# Shaping a minibinder for AclJ

The target, AclJ from Actinomycetes: MSDADSINARTIAEFRANHGQVGGSFAGVPLLLLHTVGARSGAQRINPVMYLPDRERYLVFASKAGSDRNPDWYHNLLAHPDVQIEVGDEILTVHASVLERDERDAAFAEQASRYPGFAGYQNKTERIIPVIALTPTGVPGASTPSPSA

The starting design, a minibinder of 63 residues: MKFNYKGIDIEIYFRKKKKNYVVTAPVFFKDGDDITLFFQVPEEERDKIREIVIKRLEKILSQ

A model of the two together, with the target as the first chain:
């Protein structure tokens, strides 16, 4: 297990134990747990990912701190875009769609206004860092809305 | 600021907000994986930000 995998596992456990809140190095950061299916392996994956709320959608940023590669979860979402997320105490079924350029640019600028470094991430790479909208599908499957949400 | 700590590449970005610095610190492991640390420090601890990032990383890796 890599160090990143170990850290993710502990973050997931804290997220679930604390109503979607993670302290320490994520205190005050809006996080969701993104469930994906590995594009090549078919294996279930869960990643804690920062999000930007946008109306009823959750925007996630494939920034990878400005590296030239997209994160694995981005490729997984392209291959299997109908997934679940955990937000707070809720499990939502969502559809992933990559934002078009002008909407992507507006979302990226908003994220950069909130977190130092994001403006620099785009300058470190020639790839256009994708922004993905996670839109609840309105058909919850087996989900039960939290009464306190 | 950018530096290497025991083979781990670390970048630190920070911006002053009122009496605190908001800090974002990407950490790049040798295997190509990365995490990002987020936290705030009191403004008087500005000169300690690198030291704090290292201590937080060490704590995370020791868990």
């Amino acid at each position: 297990m890599s160090d990143a995998d170990s850290i993710n596992a502990r973050t997931i456990a804290e997220f679930r134990a604390n109503h979607g809140q993670v302290g320490g190095s994520f205190a005050g950061v809006p996080l969701l747990l993104l469930h994906t299916v590995g594009a090549r392996s078919g294996a279930q994956r869960i990643n804690p990912v920062m999000y930007l709320p946008d109306r009823e959608r959750y925007l996630v940023f494939a920034s990878k701190a400005g590296s030239d590669r997209n994160p694995d979860w981005y490729h997984n979402l392209l291959a299997h875009p109908d997934v679940q997320i955990e937000v707070g105490d809720e499990i939502l079924t969502v559809h992933a769609s990559v934002l078009e350029r002008d909407e992507r640019d507006a979302a990226f600028a908003e994220q950069a206004s909130r977190y130092p470094g994001f403006a620099g991430y785009q300058n470190k790479t020639e790839r256009i860092i994708p922004v993905i909208a996670l839109t609840p599908t309105g058909v919850p499957g087996a989900s039960t809305p939290s009464p306190s949400a | 600021m950018k530096f290497n700590y025991k083979g781990i590449d670390i970048e630190i970005y920070f911006r002053k907000k009122k009496k605190n610095y908001v800090v974002t610190a990407p950490v790049f492991f040798k295997d190509g994986d990365d995490i990002t640390l987020f936290f705030q420090v009191p403004e008087e601890e500005r000169d300690k930000i690198r030291e704090i990032v290292i201590k937080r990383l060490e704590k995370i890796l020791s868990q």

Let's begin with the site. On the target it takes in the N-terminal region from S2 to R10, loop residues around S25 and A65, and a stretch of helix and loop from A112 to K124. The binder meets it with three strands and the end of a helix. Every structure and outcome here is computed from models of the complex, not measured. Each mutant is built on the current lead and compared with it, and substitutions always refer to the binder.

## P26→T

The thing to know about P26→T is that it weakens predicted binding. In strand 3, the proline rests against the target's A65 and Y121. Threonine hydrogen-bonds to Y121 but gives up that packing. Other binder residues pick up contacts, yet the ring's nonpolar fit seems to be worth more. We keep proline.

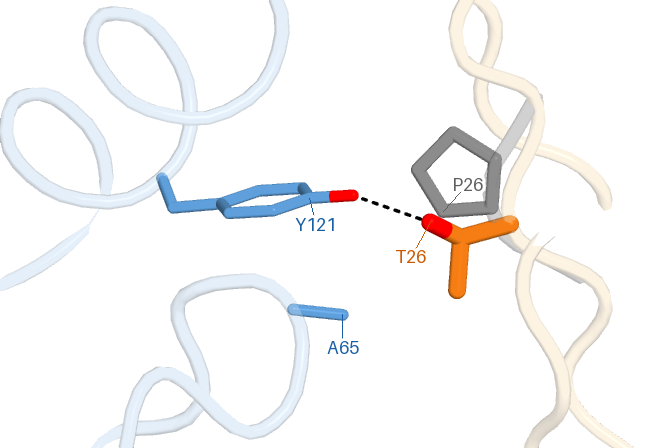
P26→T beside the target's A65 and Y121, with the old side chain gray, the new one orange and target residues blue. The close-ups each come from a single predicted structure, whose polar contacts are dashed; the text counts only contacts that most of the models share.

## I60→L

Following I60→L, modelled binding is enhanced. Both residues, near the end of the binder's helix, touch the target's I7 and hydrogen-bond to its R10 through their backbone, so the contacts don't explain the gain. Leucine generally suits a helix better than β-branched isoleucine, which may help. This mutant becomes the current lead.

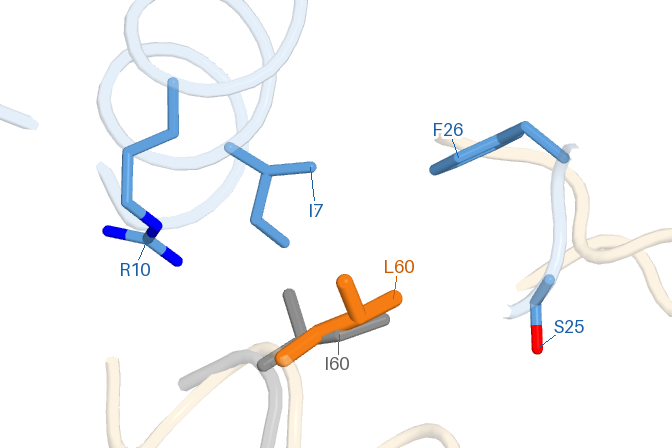
I60→L with the target's I7, R10, S25 and F26.

## Q63→L

All told, the Q63→L mutant is expected to bind more weakly. The binder's last residue still lies against the target's R10, but its backbone hydrogen bond to that arginine goes. The binder's R56 also trades its bond to target S25 for one to the backbone of G24. Perhaps a greasy side chain sits poorly at this chain end, beside a charge. Glutamine stays.

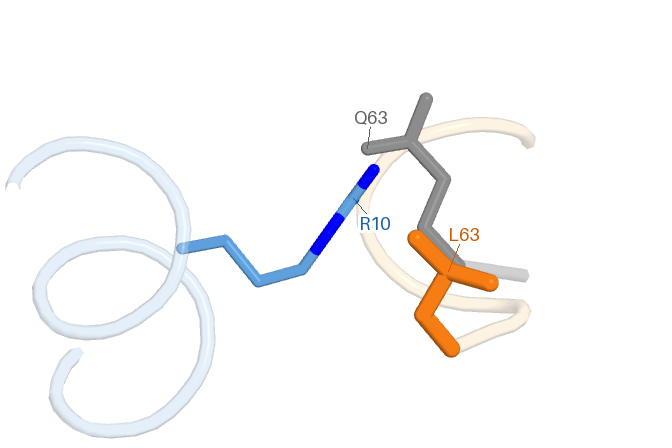
Q63→L next to the target's R10.

## Y13→I, V23→Y and F29→L

What Y13→I, V23→Y and F29→L do together is weaken predicted binding severely, leaving no reliably placed complex. In the lead, Y13 of strand 2 covers the target's P116, G117 and Y121. On strand 3, V23 only grazes target P116, while F29 leans on target D3 and A4. Removing aromatic rings and adding bulk elsewhere could each hurt, so we can't single out a cause. None is kept.

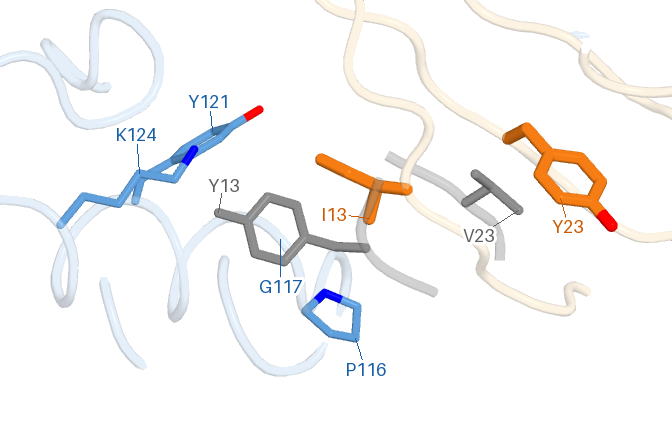
Y13→I and V23→Y near the target's P116, G117, Y121 and K124.

## Y13→F

With Y13→F, computed binding is reduced. Phenylalanine keeps the tyrosine's packing and also reaches the target's G120, but the binder's T24 loses its hydrogen bond to the backbone of target P116. Only a hydroxyl has gone, so it may help set how the ring and its neighbors sit. Tyrosine remains.

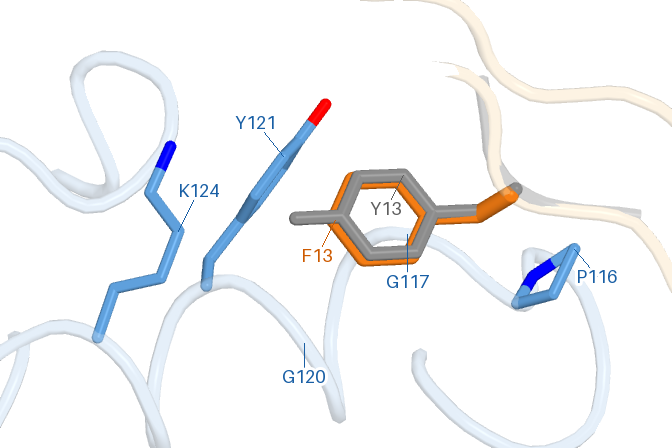
Y13→F among the target's P116, G117, G120, Y121 and K124.

## E11→L, V22→N and L37→M

Taken together, E11→L, V22→N and L37→M give a mutant predicted to bind more strongly. On strand 2, a salt bridge to the target's K124 gives way to leucine packing, plausibly along the lysine's hydrocarbon stem. N22 on strand 3 still touches target P116, and M37 on strand 4 still touches target S25. We can't apportion the credit, but the salt bridge appears dispensable. All three enter the current lead.

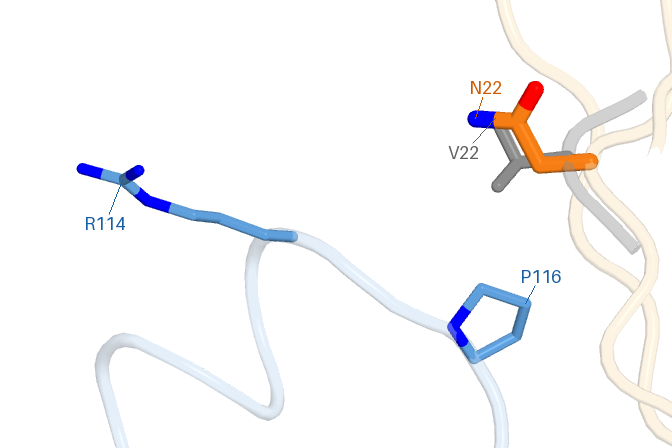
V22→N beside the target's R114 and P116.

## R56→Y

The point about R56→Y is that it weakens the modelled interaction. From the binder's helix, arginine hydrogen-bonds to the target's S25, whereas tyrosine scarcely reaches that serine. A long, flexible donor probably finds this loop more easily than a rigid ring does. We keep arginine.

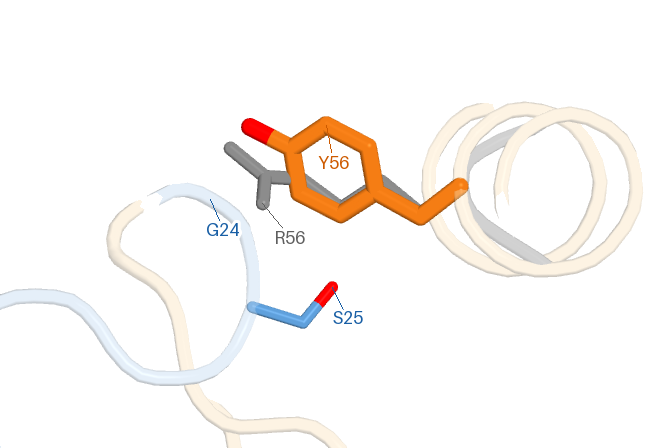
R56→Y near the target's G24 and S25.

## T24→E

After T24→E, predicted binding is about the same. On strand 3, threonine touches the target's P116 and hydrogen-bonds to its backbone. Glutamate reaches further, packing against target G117, F118 and Y121 and bonding to Y121 and the G117 backbone. The binder's N22, meanwhile, leaves target P116. The cost of partly burying a charge may cancel what the new contacts offer. The current lead is unchanged.

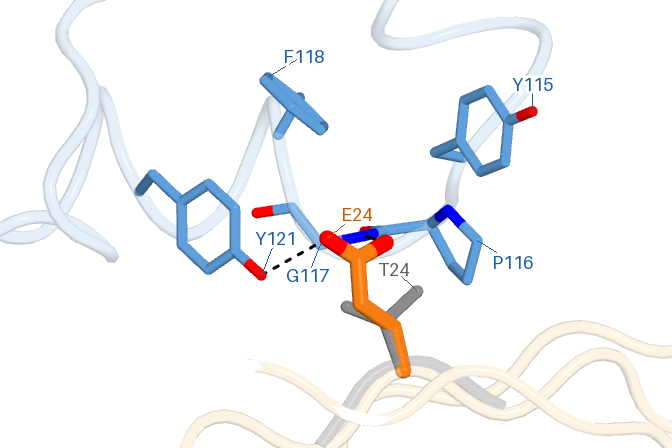
T24→E with the target's Y115, P116, G117, F118 and Y121.

## R15→N

On balance, the R15→N mutant is expected to bind far more weakly, and no trustworthy arrangement emerges for it. The arginine extends from strand 2, across the target's P116, to hydrogen-bond with the backbone of target A112 and S113. Backbone carbonyls are natural partners for a guanidinium group, and asparagine is probably too short to get there. Arginine stays.

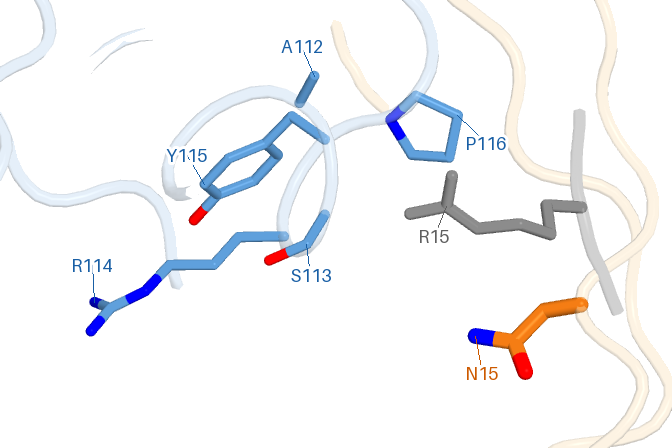
R15→N alongside the target's A112 through P116.

## Y13→H

The thing to know about Y13→H is that it sharply weakens predicted binding. Histidine touches the same target residues, P116, G117 and Y121, but the binder's L11 loses target K124 and its I35 loses target A4. A smaller, more polar ring may support the whole sheet's placement less well, though the local contacts hardly explain so large a drop. We keep tyrosine.

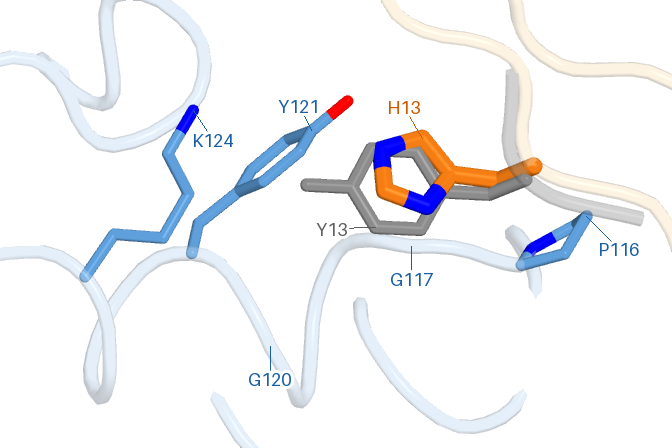
Y13→H against the target's P116, G117, G120, Y121 and K124.

## L11→V

Following L11→V, modelled binding is reduced. Leucine packs against the target's K124, while valine makes no lasting contact, and the binder's P26 also slips off target Y121. Both side chains are nonpolar, so reach is the likely difference. Leucine remains.

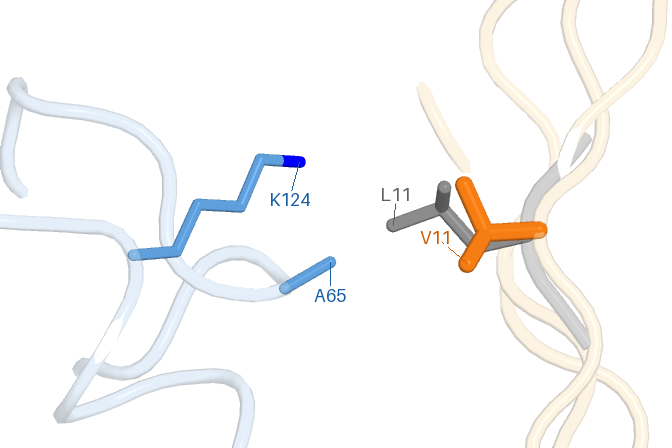
L11→V with the target's A65 and K124.

## M37→T, L61→H and Q63→D

All told, the mutant with M37→T, L61→H and Q63→D is predicted to bind much more weakly, and its position on the target is uncertain. In the lead, M37 touches target S25, L61 in the helix touches target D3, and Q63 engages target R10. Swapping hydrophobic side chains for polar ones could erode packing, but the effects can't be separated. All three are dropped.

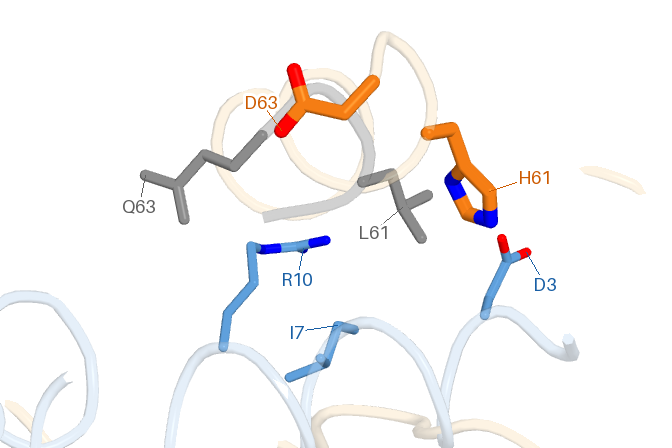
L61→H and Q63→D, overlaid on the earlier design's pose, with the target's D3, I7 and R10.

## T24→Q

What T24→Q does is strengthen the computed interaction. Glutamine gives up threonine's bond to the target's P116 backbone but still packs there, extends over target G117 and F118, and hydrogen-bonds to Y121 and the G117 backbone. As with glutamate, the binder's Y13 gains target G120 and its N22 loses target P116. Since glutamate makes similar contacts without a gain, a neutral amide seems the better fit. This mutant is now the current lead.

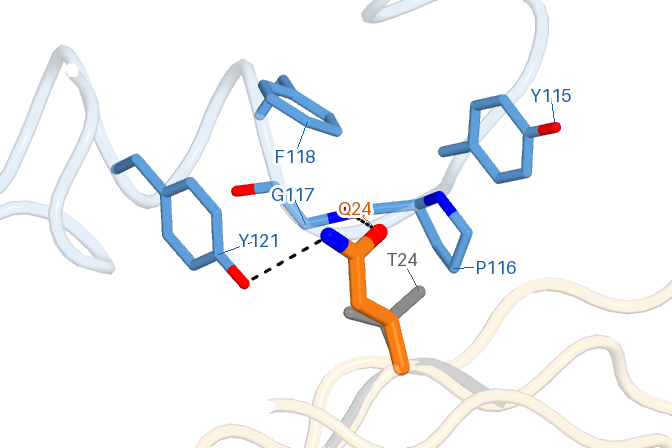
T24→Q among the target's Y115, P116, G117, F118 and Y121.

## Q24→I

With Q24→I, predicted binding is greatly reduced, and the model can't place the binder with confidence. Isoleucine's side chain cannot make glutamine's hydrogen bonds to the target's G117 and Y121. Threonine is also β-branched and is tolerated, so the missing polar group is the likelier problem. Glutamine stays.

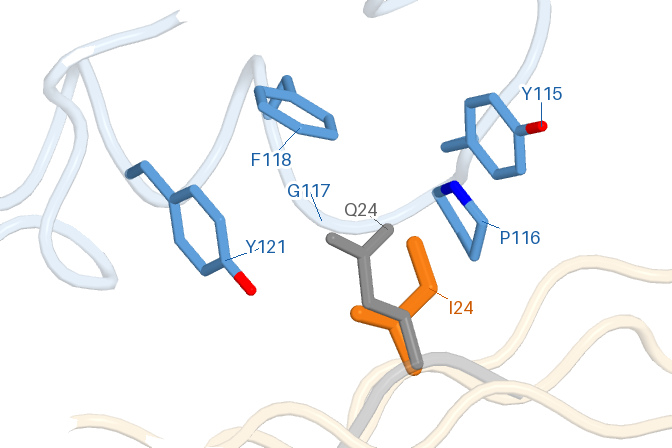
Q24→I, overlaid on the earlier design's pose, with the target's Y115 through F118 and Y121.

## Y13→W, F28→H and M37→D

Combined, Y13→W, F28→H and M37→D yield a mutant expected to bind far more weakly, with no dependable docking arrangement. Tryptophan may crowd the target surface from P116 to Y121. Histidine is more polar than the strand 3 phenylalanine that rests on target A65, and aspartate puts a charge where methionine meets target S25. Any of these could be responsible, and none is kept.

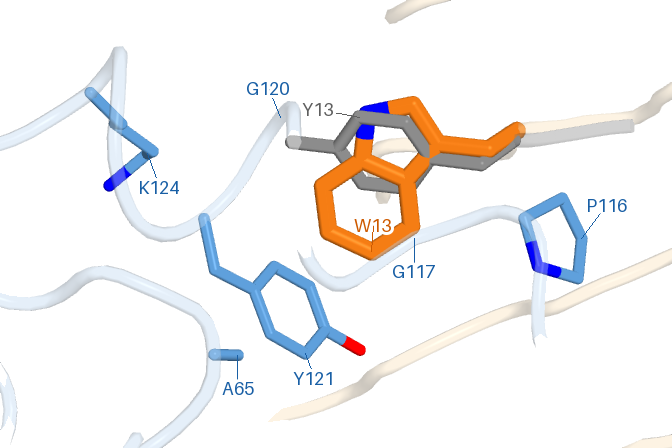
Y13→W, overlaid on the earlier design's pose, with the target's A65, P116, G117, G120, Y121 and K124.

## R15→K

The point about R15→K is that it weakens predicted binding, though less drastically than asparagine did in an earlier lead. Lysine keeps the positive charge, yet it loses the bonds to the backbone of target A112 and S113 and only brushes P116. That suggests arginine's reach and broad hydrogen-bonding head matter beyond charge alone. We keep arginine.

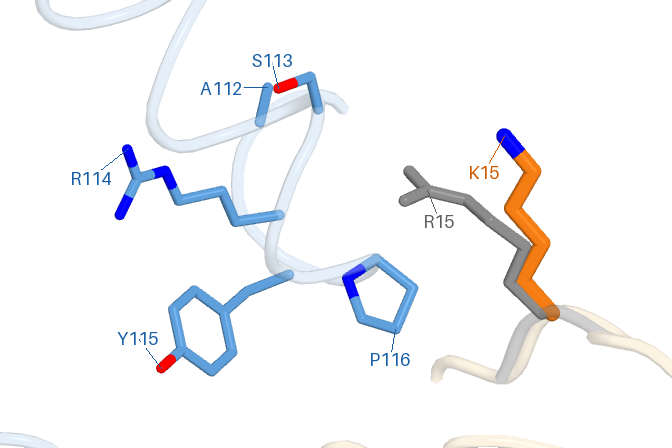
R15→K beside the target's A112 through P116.

## Y13→I, R15→W and Q63→D

Following Y13→I, R15→W and Q63→D, modelled binding is greatly reduced. Isoleucine holds on to the target's G117 and Y121 but loses P116 and G120. Tryptophan lies against target Y115 and P116 without arginine's backbone bonds, while aspartate still touches target R10. The binder's Q24 also loses its packing against target P116 and F118. The single mutants make positions 13 and 15 plausible suspects, though neither is isolated here. The current lead stands.

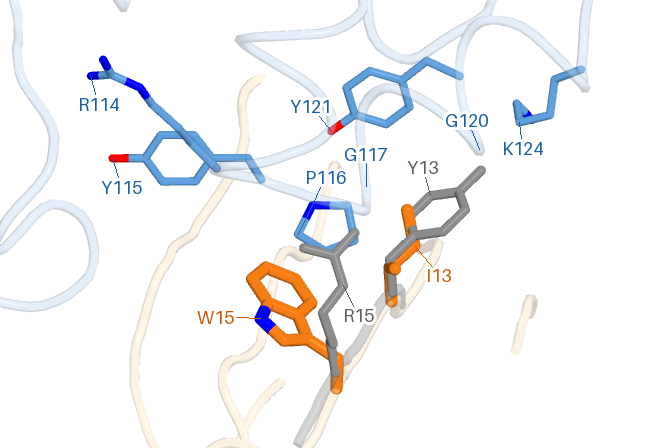
Y13→I and R15→W with the target's R114 through G117, G120, Y121 and K124.

## What AclJ asks of a binder

The best design carries E11→L, V22→N, T24→Q, L37→M and I60→L, and it is predicted to bind far better than the start.

Its sequence: MKFNYKGIDILIYFRKKKKNYNVQAPVFFKDGDDITMFFQVPEEERDKIREIVIKRLEKLLSQ

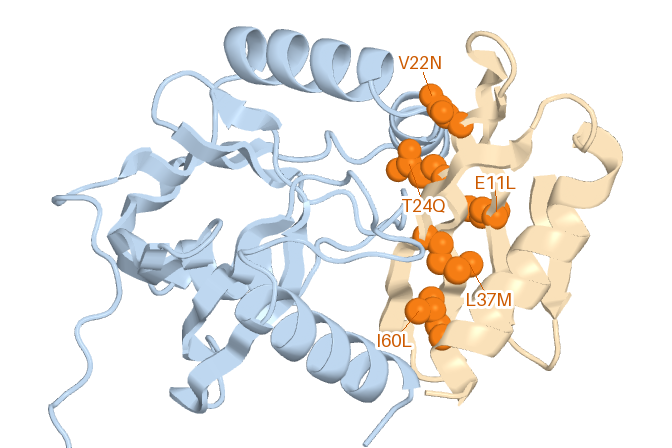
The final complex, with the target pale blue, the binder pale orange and side chains that differ from the start as orange spheres.

The predictions favor a binder anchored on the target's stretch from A112 to K124. That means tyrosine at binder position 13 to cover target P116 through Y121, arginine at 15 to bond with the backbone of target A112 and S113, and neutral glutamine at 24 to bond with target G117 and Y121. Beside them, the models prefer leucine to valine at 11, against target K124, and proline to threonine at 26, against target A65 and Y121.

Along the binder's helix and tail, they favor arginine at 56 for target S25, with leucine at 60 and glutamine at 63 near target R10. The binder's D34 salt bridge to target K64 and its F38 backbone bond to target S25 persist in the final model, but neither residue is varied.

What the predictions discourage is shortening the reach at 11 or 15, changing the ring at 13, or making 24 purely hydrophobic. Even conservative swaps, tyrosine to phenylalanine or arginine to lysine, come at a predicted cost on this surface.